# Antibody variants against rice cysteine proteinase inhibitor 10

The target is cysteine proteinase inhibitor 10 from Oryza sativa subsp. indica.

Target sequence: DEASPSNAAAPAAPVLVGGRTEIRDVGSNKAVQSLGRFAVAEHNRRLRHGGSGGPADPVPVKLAFARVVEAQKQVVSGVAYYLKVAASARDPRGGAAAGGDRVFDAVVVVKAWLKSKELVSFTPASSTK

Starting antibody Fv, with heavy (HC) and light (LC) chains each numbered sequentially: VH: QVQLQESGPGLVKPSETLSLTCTVSGFTDKPFLGHWVRQAPGKGLEWLGVINSEGETRYNTPFTSRLTISVDTSKNQFSLKLSSVTAADTAVYYCARVGKSNQIHWGQGTLVTVSS VL: EIVLTQSPDFQSVTPKEKVTITCRASQSIDLFLHWYQQKPDQSPKLLIKHAKYLQSGIPSRFSGSGSGTDFTLTINSLEAEDAATYYCQQFFQKPYTFGQGTKLEIK

Structure prediction before any mutation:
């Protein structure tokens, strides 16, 4: 797997800067919100037995996407999006779980030229109080 | 299901050009990455380079002057040419493909021996 | 170039035991590391993407952990068919590189 196979100097190649860049105004950024929705959907798809999760799954429950609250991006093999995603647990009995939204850290890599996106990780976010 | 097969001469003389073709079948997606990787006998894996479906390439640094990777989408093939070979280029050569699903598929590999 | 160093180079192990293989990167590669298994005379087989994501069809006794510079592949309750050479590979930046490999044999 890899990002664009372009030469480093190619006009279309991503800039090779090592730091993360903040994405502002994420609430109104439809592309970023779509990536957050994808991350939750893909997390849910990867769970085999709802709620019980697989071995070592740090989020062993299915979630309902609410919104992306923060986002950063970084050029890697493609563009990595580091999202803070608000989502709530699904109640197996069909209702929303008590406790409201929690924040999760999601990493999604987008390879526009391959027309692909891939969930790299999905974990509980650290609480900042 | 996606299948890859390497083809080309198994014996190449020193100073000549090693030429291999990877033929791909069983795919439905158009955008892809094609990789070449080699493994000298008893040694580890070495990435050679990559080409996308539009013909853009990147090569591992030691090979930039000798390696050409090309693609022929009408034949569902991508190819490798390595010029000015020596015995150090004796290896099993693998092709690999990554498509839209981001799954990687490998060929079986083909041994190329560089010998007089 | 990013160097990946695996440990150990070789290990002889008894079936049913837990095996741990490490991969250390010369600089941070975040989560952009894959693990491959290669059996004699076969092509490499992808086990784990992005350090931790177990691939479809791979037995659950395989798991991966780590981020940044230190990564671990774990095989819980080793099976005879797990005798192979294991490689880590980074996709953080070109040129992509592999670790030198870890050969596992069954006692």
């Amino acid at each position: 797997d890899e990002a664009s196979p372009s030469n480093a100097a190619a006009p279309a190649a991503p800039v090779l800067v090592g730091g993360r860049t903040e994405i502002r105004d994420v609430g109104s950024n439809k592309a970023v919100q779509s990536l957050g929705r994808f991350a939750v959907a893909e997390h849910n798809r990867r769970l085999r037995h709802g709620g019980s999760g697989g071995p070592a799954d740090p989020v062993p429950v299915k979630l309902a996407f609410a919104r992306v609250v923060e986002a950063q991006k970084q050029v890697v093999s493609g563009v990595a999006y580091y999202l803070k995603v608000a989502a709530s647990a699904r109640d197996p009995r069909g209702g929303a779980a008590a406790g409201g939204d929690r924040v999760f850290d999601a990493v999604v890599v987008v390879k526009a030229w391959l027309k692909s996106k891939e969930l790299v990780s999905f974990t509980p976010a650290s609480s900042t109080k | 299901q996606v299948q890859l097969q390497e083809s080309g001469p198994g014996l190449v003389k020193p100073s000549e050009t090693l030429s291999l073709t990877c033929t791909v079948s069983g795919f439905t997606d158009k955008p892809f990455l094609g990789h070449w990787v080699r493994q000298a006998p008893g040694k580890g894996l070495e990435w050679l380079g990559v080409i996308n479906s539009e013909g853009e390439t990147r090569y591992n640094t030691p090979f930039t002057s000798r390696l050409t990777i090309s693609v022929d989408t009408s034949k569902n093939q991508f190819s490798l040419k390595l010029s000015s070979v020596t015995a150090a280029d004796t290896a099993v050569y693998y092709c690999a493909r990554v498509g839209k699903s981001n799954q990687i598929h490998w060929g079986q590999g083909t041994l190329v021996t560089v010998s007089s | 170039e990013i160097v990946l160093t695996q440990s150990p180079d070789f290990q002889s192990v008894t079936p049913k035991e837990k095996v741990t293989i490490t991969c250390r990167a010369s600089q941070s590669i975040d989560l952009f590391l894959h693990w491959y298994q290669q059996k004699p005379d076969q092509s490499p087989k992808l086990l784990i993407k992005h350090a931790k994501y177990l691939q479809s069809g791979i037995p659950s006794r395989f798991s991966g952990s780590g981020s940044g510079t230190d990564f671990t592949l774990t095989i819980n309750s080793l099976e005879a068919e797990d005798a192979a050479t294991y490689y880590c590979q980074q996709f953080f930046q070109k040129p992509y590189t592999f670790g030198q490999g870890t050969k596992l044999e069954i006692k």

Every structure and effect on binding here is a prediction model's presumably reasonable guess, and none has been measured.

1. What do HC V50->K and LC H34->T do to the starting design? They are predicted to weaken binding. Neither original residue has a steady contact with the target. The new lysine in CDR-H2 only grazes target S77, and the threonine in CDR-L1 makes no contact. Yet the binder shifts, losing the hydrogen bond from LC Y53 to target R46 and the packing of LC F92 against target V76. One or both positions may help support the binding loops. Neither edit is kept.

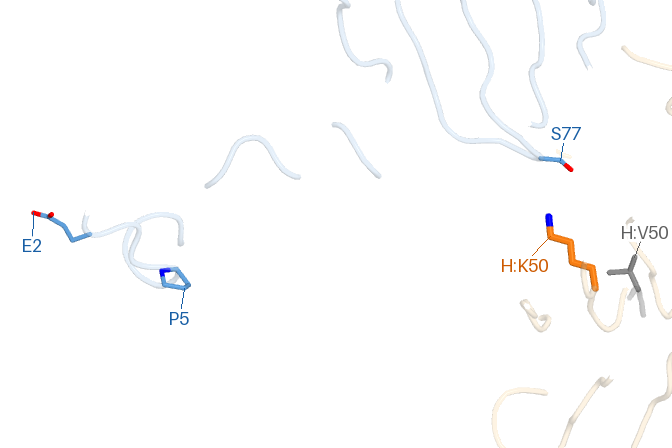
HC V50->K near target E2, P5 and S77, with the old side chain in gray, the new one in orange and target residues in blue. Throughout, dashed lines are the polar contacts of just the one model drawn; some don't hold up in repeat predictions, and the text doesn't count them.

2. How does the starting design fare with HC N52->M plus LC F32->Y, F91->G and K94->V? The calculation strongly disfavors the set. Of the four original residues, only LC F32 in CDR-L1 has substantial contacts, resting against target V76 and V109. An added hydroxyl may suit those nonpolar valines poorly, and glycine may loosen CDR-L3. The variant cannot be placed reliably on the target, so both ideas remain conjecture.

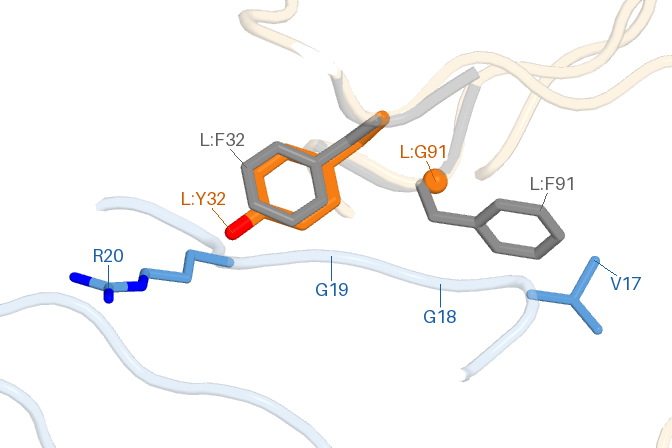
LC F32->Y and F91->G with target V17, G18, G19 and R20, the old binder overlaid on the new pose.

3. What follows from HC L33->Y and V98->Y together with LC F32->L and Y53->D? Predicted binding is far worse, and no dependable pose emerges. In the starting design, HC L33 lies against target W113, HC V98 brushes target L114, and LC Y53 both packs against and hydrogen-bonds to target R46. The edits add bulk at the first two sites while removing the rings that meet target R46 and the valines. Crowding or lost packing could be responsible.

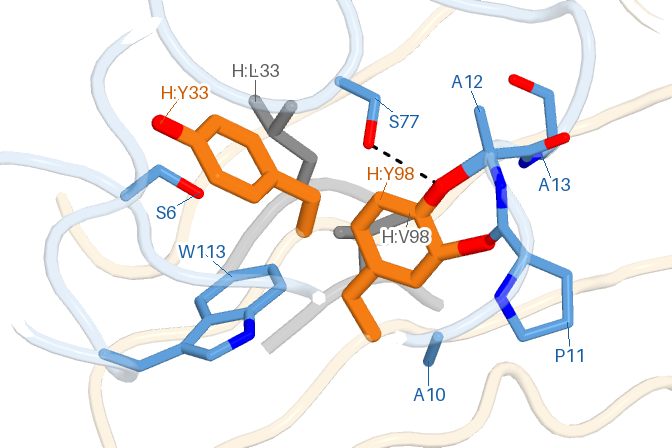
HC V98->Y and L33->Y with target residues including A13, S77 and W113, the old binder overlaid on the new pose.

4. How does the calculation judge HC P31->F paired with LC H50->Y? It disfavors the pair. The phenylalanine in CDR-H1 extends proline's contact with target L114 to W113 and K115, and the tyrosine in CDR-L2 keeps histidine's packing against target E118 and V120 while adding a hydrogen bond to E118. However, the binder moves, separating HC K100 from target K115 and HC N102 from target E118, and breaking the LC Y53 bond to target R46. Those losses may outweigh the local gains.

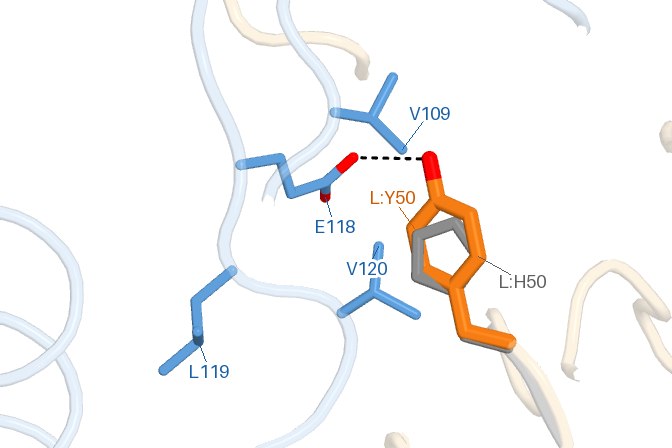
LC H50->Y beside target V109, E118, L119 and V120.

5. What happens with HC L33->R and LC F32->S? This variant is predicted to bind much worse than the starting design, and its position on the target is uncertain. Serine is probably too small and polar to cover target V76 and V109 as phenylalanine does. Arginine replaces the leucine on target W113, bringing positive charge toward a stretch that includes target K111 and K115. Either edit could account for the loss.

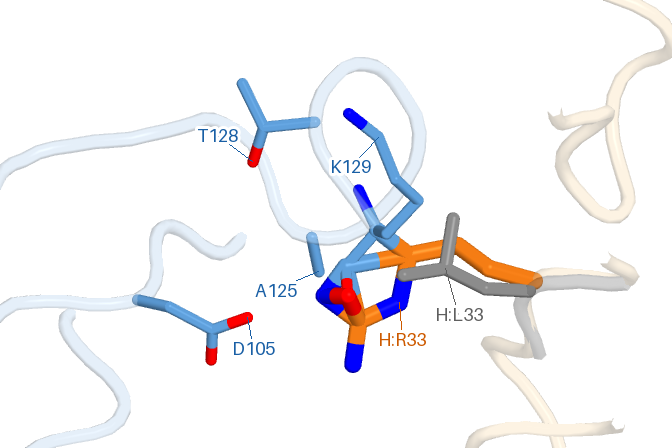
HC L33->R with target D105, A125, T128 and K129, the old binder overlaid on the new pose.

6. Where do HC H35->K and E56->H, with LC F92->N and Y96->N, leave the design? Predicted binding is about the same. In CDR-L3, N92 trades packing against target V76 for a backbone-to-backbone hydrogen bond with target S77, while N96 loses tyrosine's bond to that serine. HC K35 stays out of contact, and HC H56 makes only glancing ones. As the pose shifts, HC V50 and N52 engage target W113 in place of HC L33, so gains and losses seem to cancel.

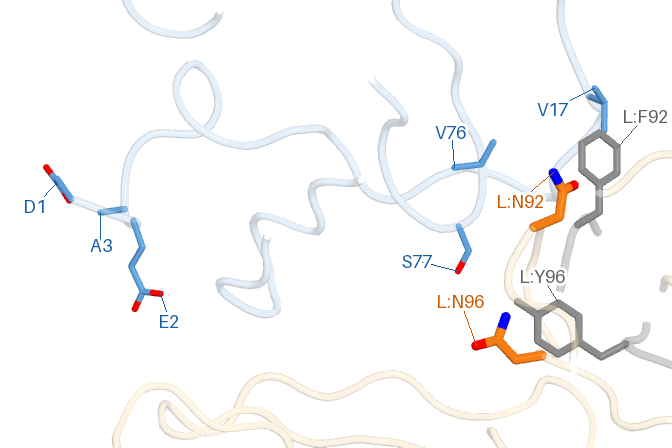
LC F92->N and Y96->N with target residues including V17, V76 and S77.

7. What does HC L33->H do alone? It leaves predicted binding essentially unchanged. Histidine sits against target L114, whereas leucine sits against W113. In the shifted pose, HC N52 bonds to the backbone of target W113 and HC E54 forms a salt bridge with target K115, but HC N102 loses its bond to target S116 and HC P31 and K100 lose their packing. The starting design remains the best design so far.

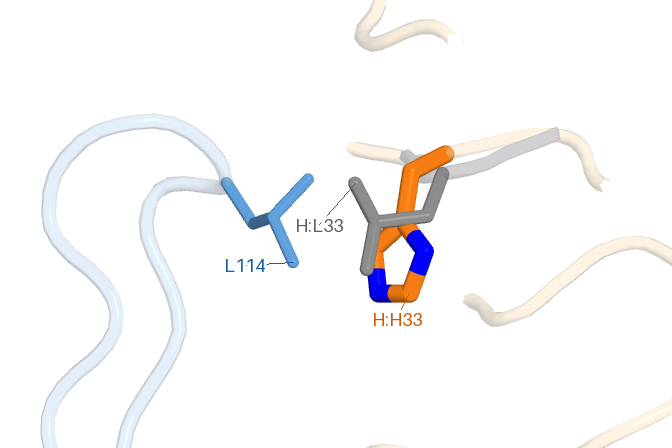
HC L33->H beside target L114, the old binder overlaid on the new pose.

8. And what of HC P31->R alone? The edit is predicted to strengthen binding. Proline meets only target L114, while arginine lies against both W113 and L114 and hydrogen-bonds to the W113 backbone. Elsewhere, LC D30 gains a salt bridge with target R20. A polar side chain able to donate hydrogen bonds, which proline cannot do, plausibly suits this spot enough to offset the like charge of nearby target K115. The edit is carried forward.

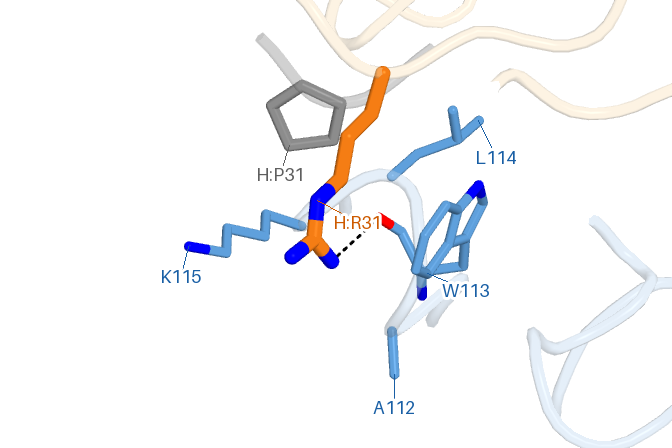
HC P31->R beside target A112, W113, L114 and K115.

9. How do HC R31->N and LC K94->W compare with this new best design so far? The calculation finds little difference. Asparagine gives up arginine's contacts with target W113 and L114 and rests against K115, with no like charge to repel it. Tryptophan reaches target S77 from a position that had no steady contact. The pose shifts and adds hydrogen bonds, including one from HC N102 to target K111, which may offset the losses. Neither edit is kept.

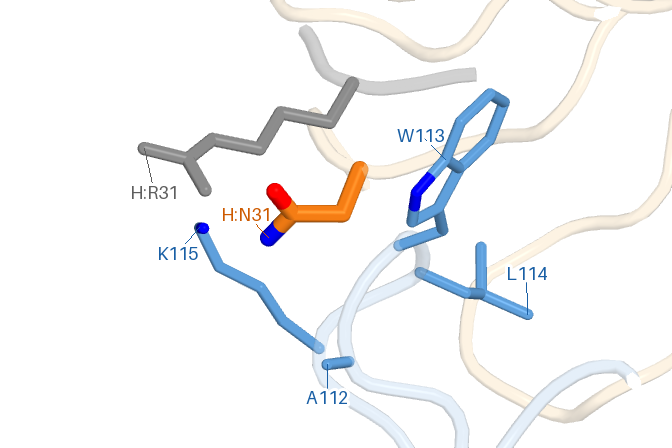
HC R31->N beside target A112, W113, L114 and K115.

10. What comes of HC R31->N, L33->E and E56->K with LC K94->Y? The variant is predicted to bind about as well as the best design so far. HC N31 preserves the bond to the target W113 backbone. Where HC L33 meets only target L114, glutamate adds a salt bridge with K111 and a hydrogen bond to W113. LC Y94 settles against target V15 and S77, and HC K56 has no steady partner. Against these gains, polar links to target S116, R20 and R46 disappear, which may explain the tie. The set is not kept.

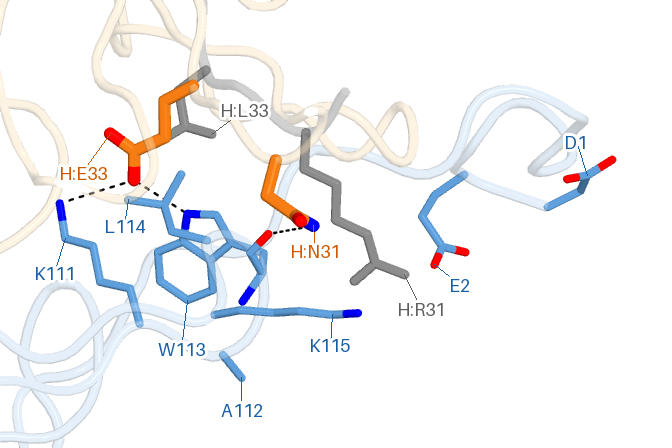
HC R31->N and L33->E with target residues including K111, W113, L114 and K115.

11. What is the effect of HC V50->K and K100->I with LC K49->N and Y53->W? They are predicted to weaken binding sharply, leaving no trustworthy pose. The edits remove the salt bridge from framework residue LC K49 to target E118, the tyrosine that bonds to target R46, and the CDR-H3 lysine that lies along target K115. Lost polar pairing is a plausible cause, although HC V50->K also belongs to the disfavored pair in trial 1.

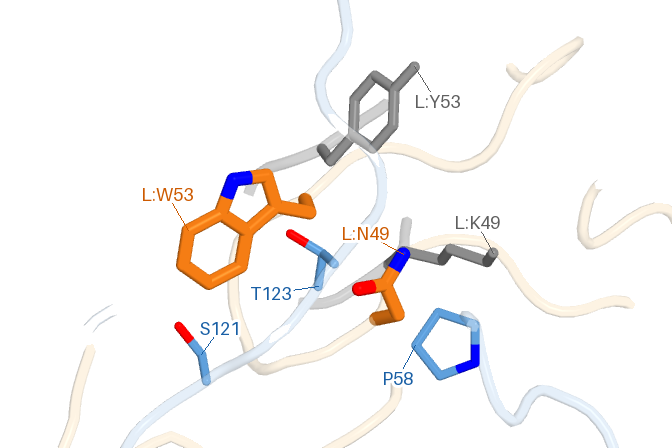
LC Y53->W and K49->N with target P58, S121 and T123, the old binder overlaid on the new pose.

12. How does HC L33->R fare alongside LC Q93->I, K94->N and Y96->K? The combination is heavily disfavored by the calculation, and its contacts cannot be assigned with confidence. It removes the leucine on target L114 and the tyrosine bonded to target S77; the other two positions have no steady contacts to lose. Together with trial 5, this suggests that arginine at HC 33 is repelled by the target's lysines, though neither trial isolates it.

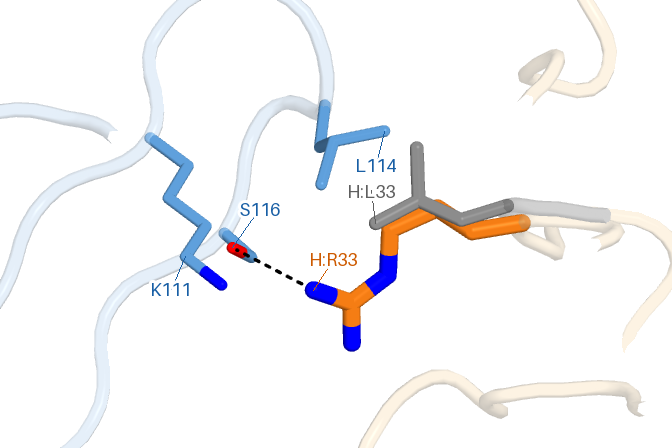
HC L33->R with target K111, L114 and S116, the old binder overlaid on the new pose.

13. What results from HC L33->E, E56->K, G99->S and K100->S? This variant is predicted to bind better. HC E33 exchanges leucine's contact with target L114 for packing and a hydrogen bond at W113. HC K56 stays clear of the target, and both serines touch it only lightly. Adding an acid and removing the lysine beside target K115 may suit this positively charged stretch, but no edit can be credited alone. LC F92 and K94 gain hydrogen bonds to target S77, while HC R31 and LC Y53 lose theirs to target W113 and R46. All four edits are carried forward.

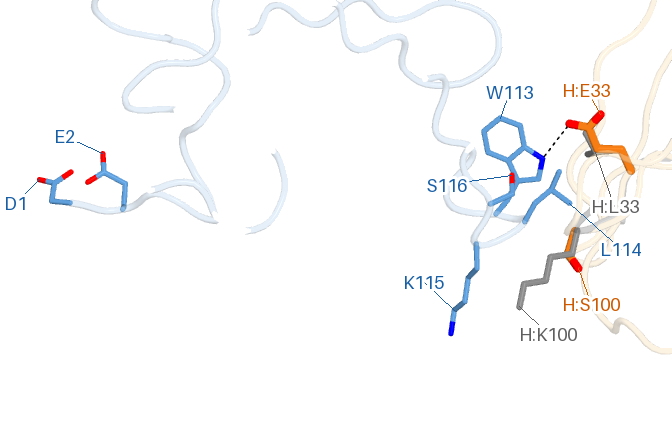
HC L33->E and K100->S with target residues including W113, L114, K115 and S116.

14. On that background, what do LC F91->T and K94->Y do? The calculation favors them. Threonine, like the phenylalanine it replaces, only skims target S77. Tyrosine keeps lysine's hydrogen bond to that serine and adds packing against target V15 and S77, so a ring bearing a hydroxyl seems suited to this partly polar, partly nonpolar surface. HC E33 also gains a salt bridge with target K111 and contact with L114. The shares of the two edits cannot be separated, and both join the best design so far.

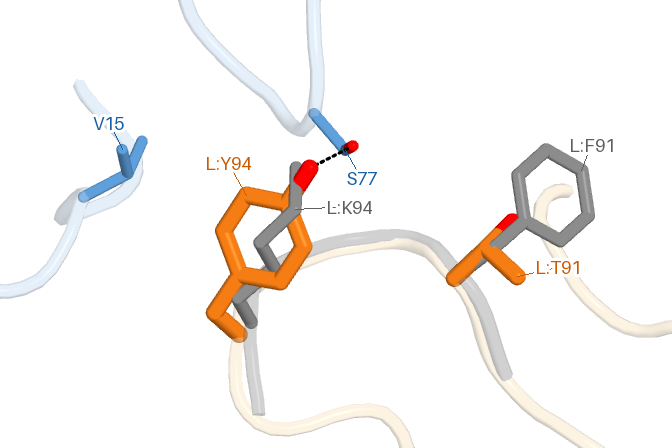
LC K94->Y and F91->T with target V15 and S77, the old binder overlaid on the new pose.

15. What about HC R31->D with LC H50->V, Y53->T and S56->Q? The variant is predicted to bind worse. Aspartate turns the like-charge encounter with target K115 into a salt bridge, but loses contact with L114. In CDR-L2, valine keeps target V120 but gives up E118, threonine retains only a faint touch on target R46, and glutamine makes no contact. The pose shifts and HC N102 loses its bond to target S116. The smaller CDR-L2 side chains may cost more than the new charge pairing returns.

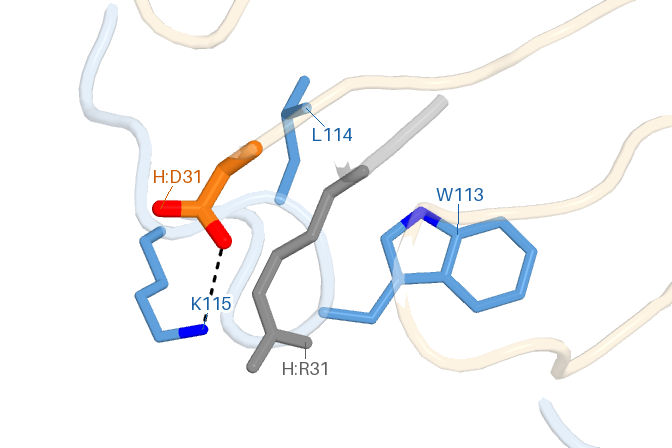
HC R31->D beside target W113, L114 and K115.

16. What does HC R31->N do by itself to the best design so far? Predicted binding holds roughly level. Asparagine stays against target K115, shedding both the like charge and the contact with L114. HC V50, N52 and K56 pick up contacts with target W113, while LC Y94 loses its hydrogen bond to target S77. A positive charge thus appears unnecessary at HC 31, but with no clear gain the arginine stays.

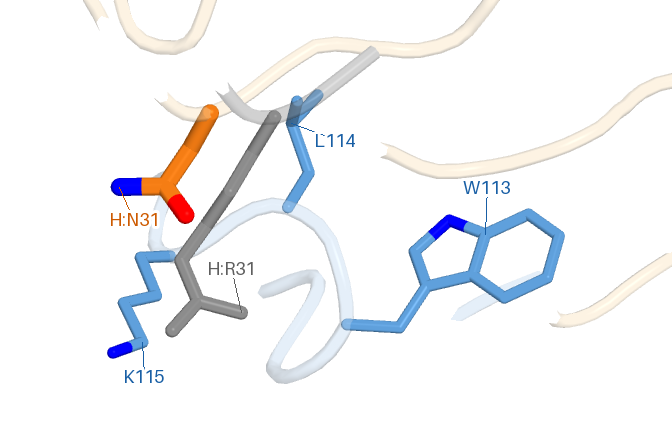
HC R31->N beside target W113, L114 and K115.

The best design overall comes from trial 14. It carries HC P31->R, L33->E, E56->K, G99->S and K100->S with LC F91->T and K94->Y, has a confidently modelled interface, and is predicted to bind far better than the starting design.

Final sequence: VH: QVQLQESGPGLVKPSETLSLTCTVSGFTDKRFEGHWVRQAPGKGLEWLGVINSEGKTRYNTPFTSRLTISVDTSKNQFSLKLSSVTAADTAVYYCARVSSSNQIHWGQGTLVTVSS VL: EIVLTQSPDFQSVTPKEKVTITCRASQSIDLFLHWYQQKPDQSPKLLIKHAKYLQSGIPSRFSGSGSGTDFTLTINSLEAEDAATYYCQQTFQYPYTFGQGTKLEIK

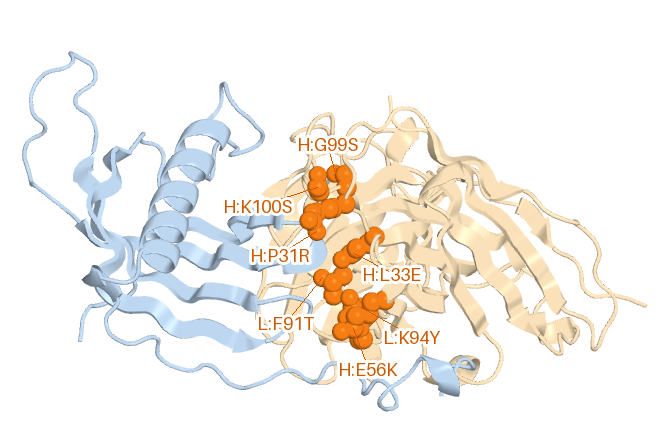
The whole final complex, with the target in pale blue, the binder in pale orange and side chains that differ from the start as orange spheres.

Along the target's stretch from K111 to K115, the predictions favor heavy-chain side chains that combine packing with polar contacts. Arginine and asparagine serve about equally at HC 31. Glutamate at HC 33 pairs with target K111 and W113, and is favored in a set that includes serines at HC 99 and 100. Nearby, HC N102 supplies a hydrogen bond to target S116.

On the light chain, the favored designs rely largely on rings: LC F32 against target V76 and V109, LC F92 against target V17 and V76, LC H50 against target E118 and V120, LC Y53 at target R46, and LC Y94 and Y96 around target S77. LC K49 provides a positive partner for target E118, LC D30 bonds to target Y82, and LC L31 covers target V120.

The predictions disfavor sets that put arginine at HC 33 or lysine at HC 50, or that replace LC F32, H50 or Y53, although each of these warnings rests on combined edits. They also suggest judging a new contact by the whole interface, since a local gain often comes with losses elsewhere.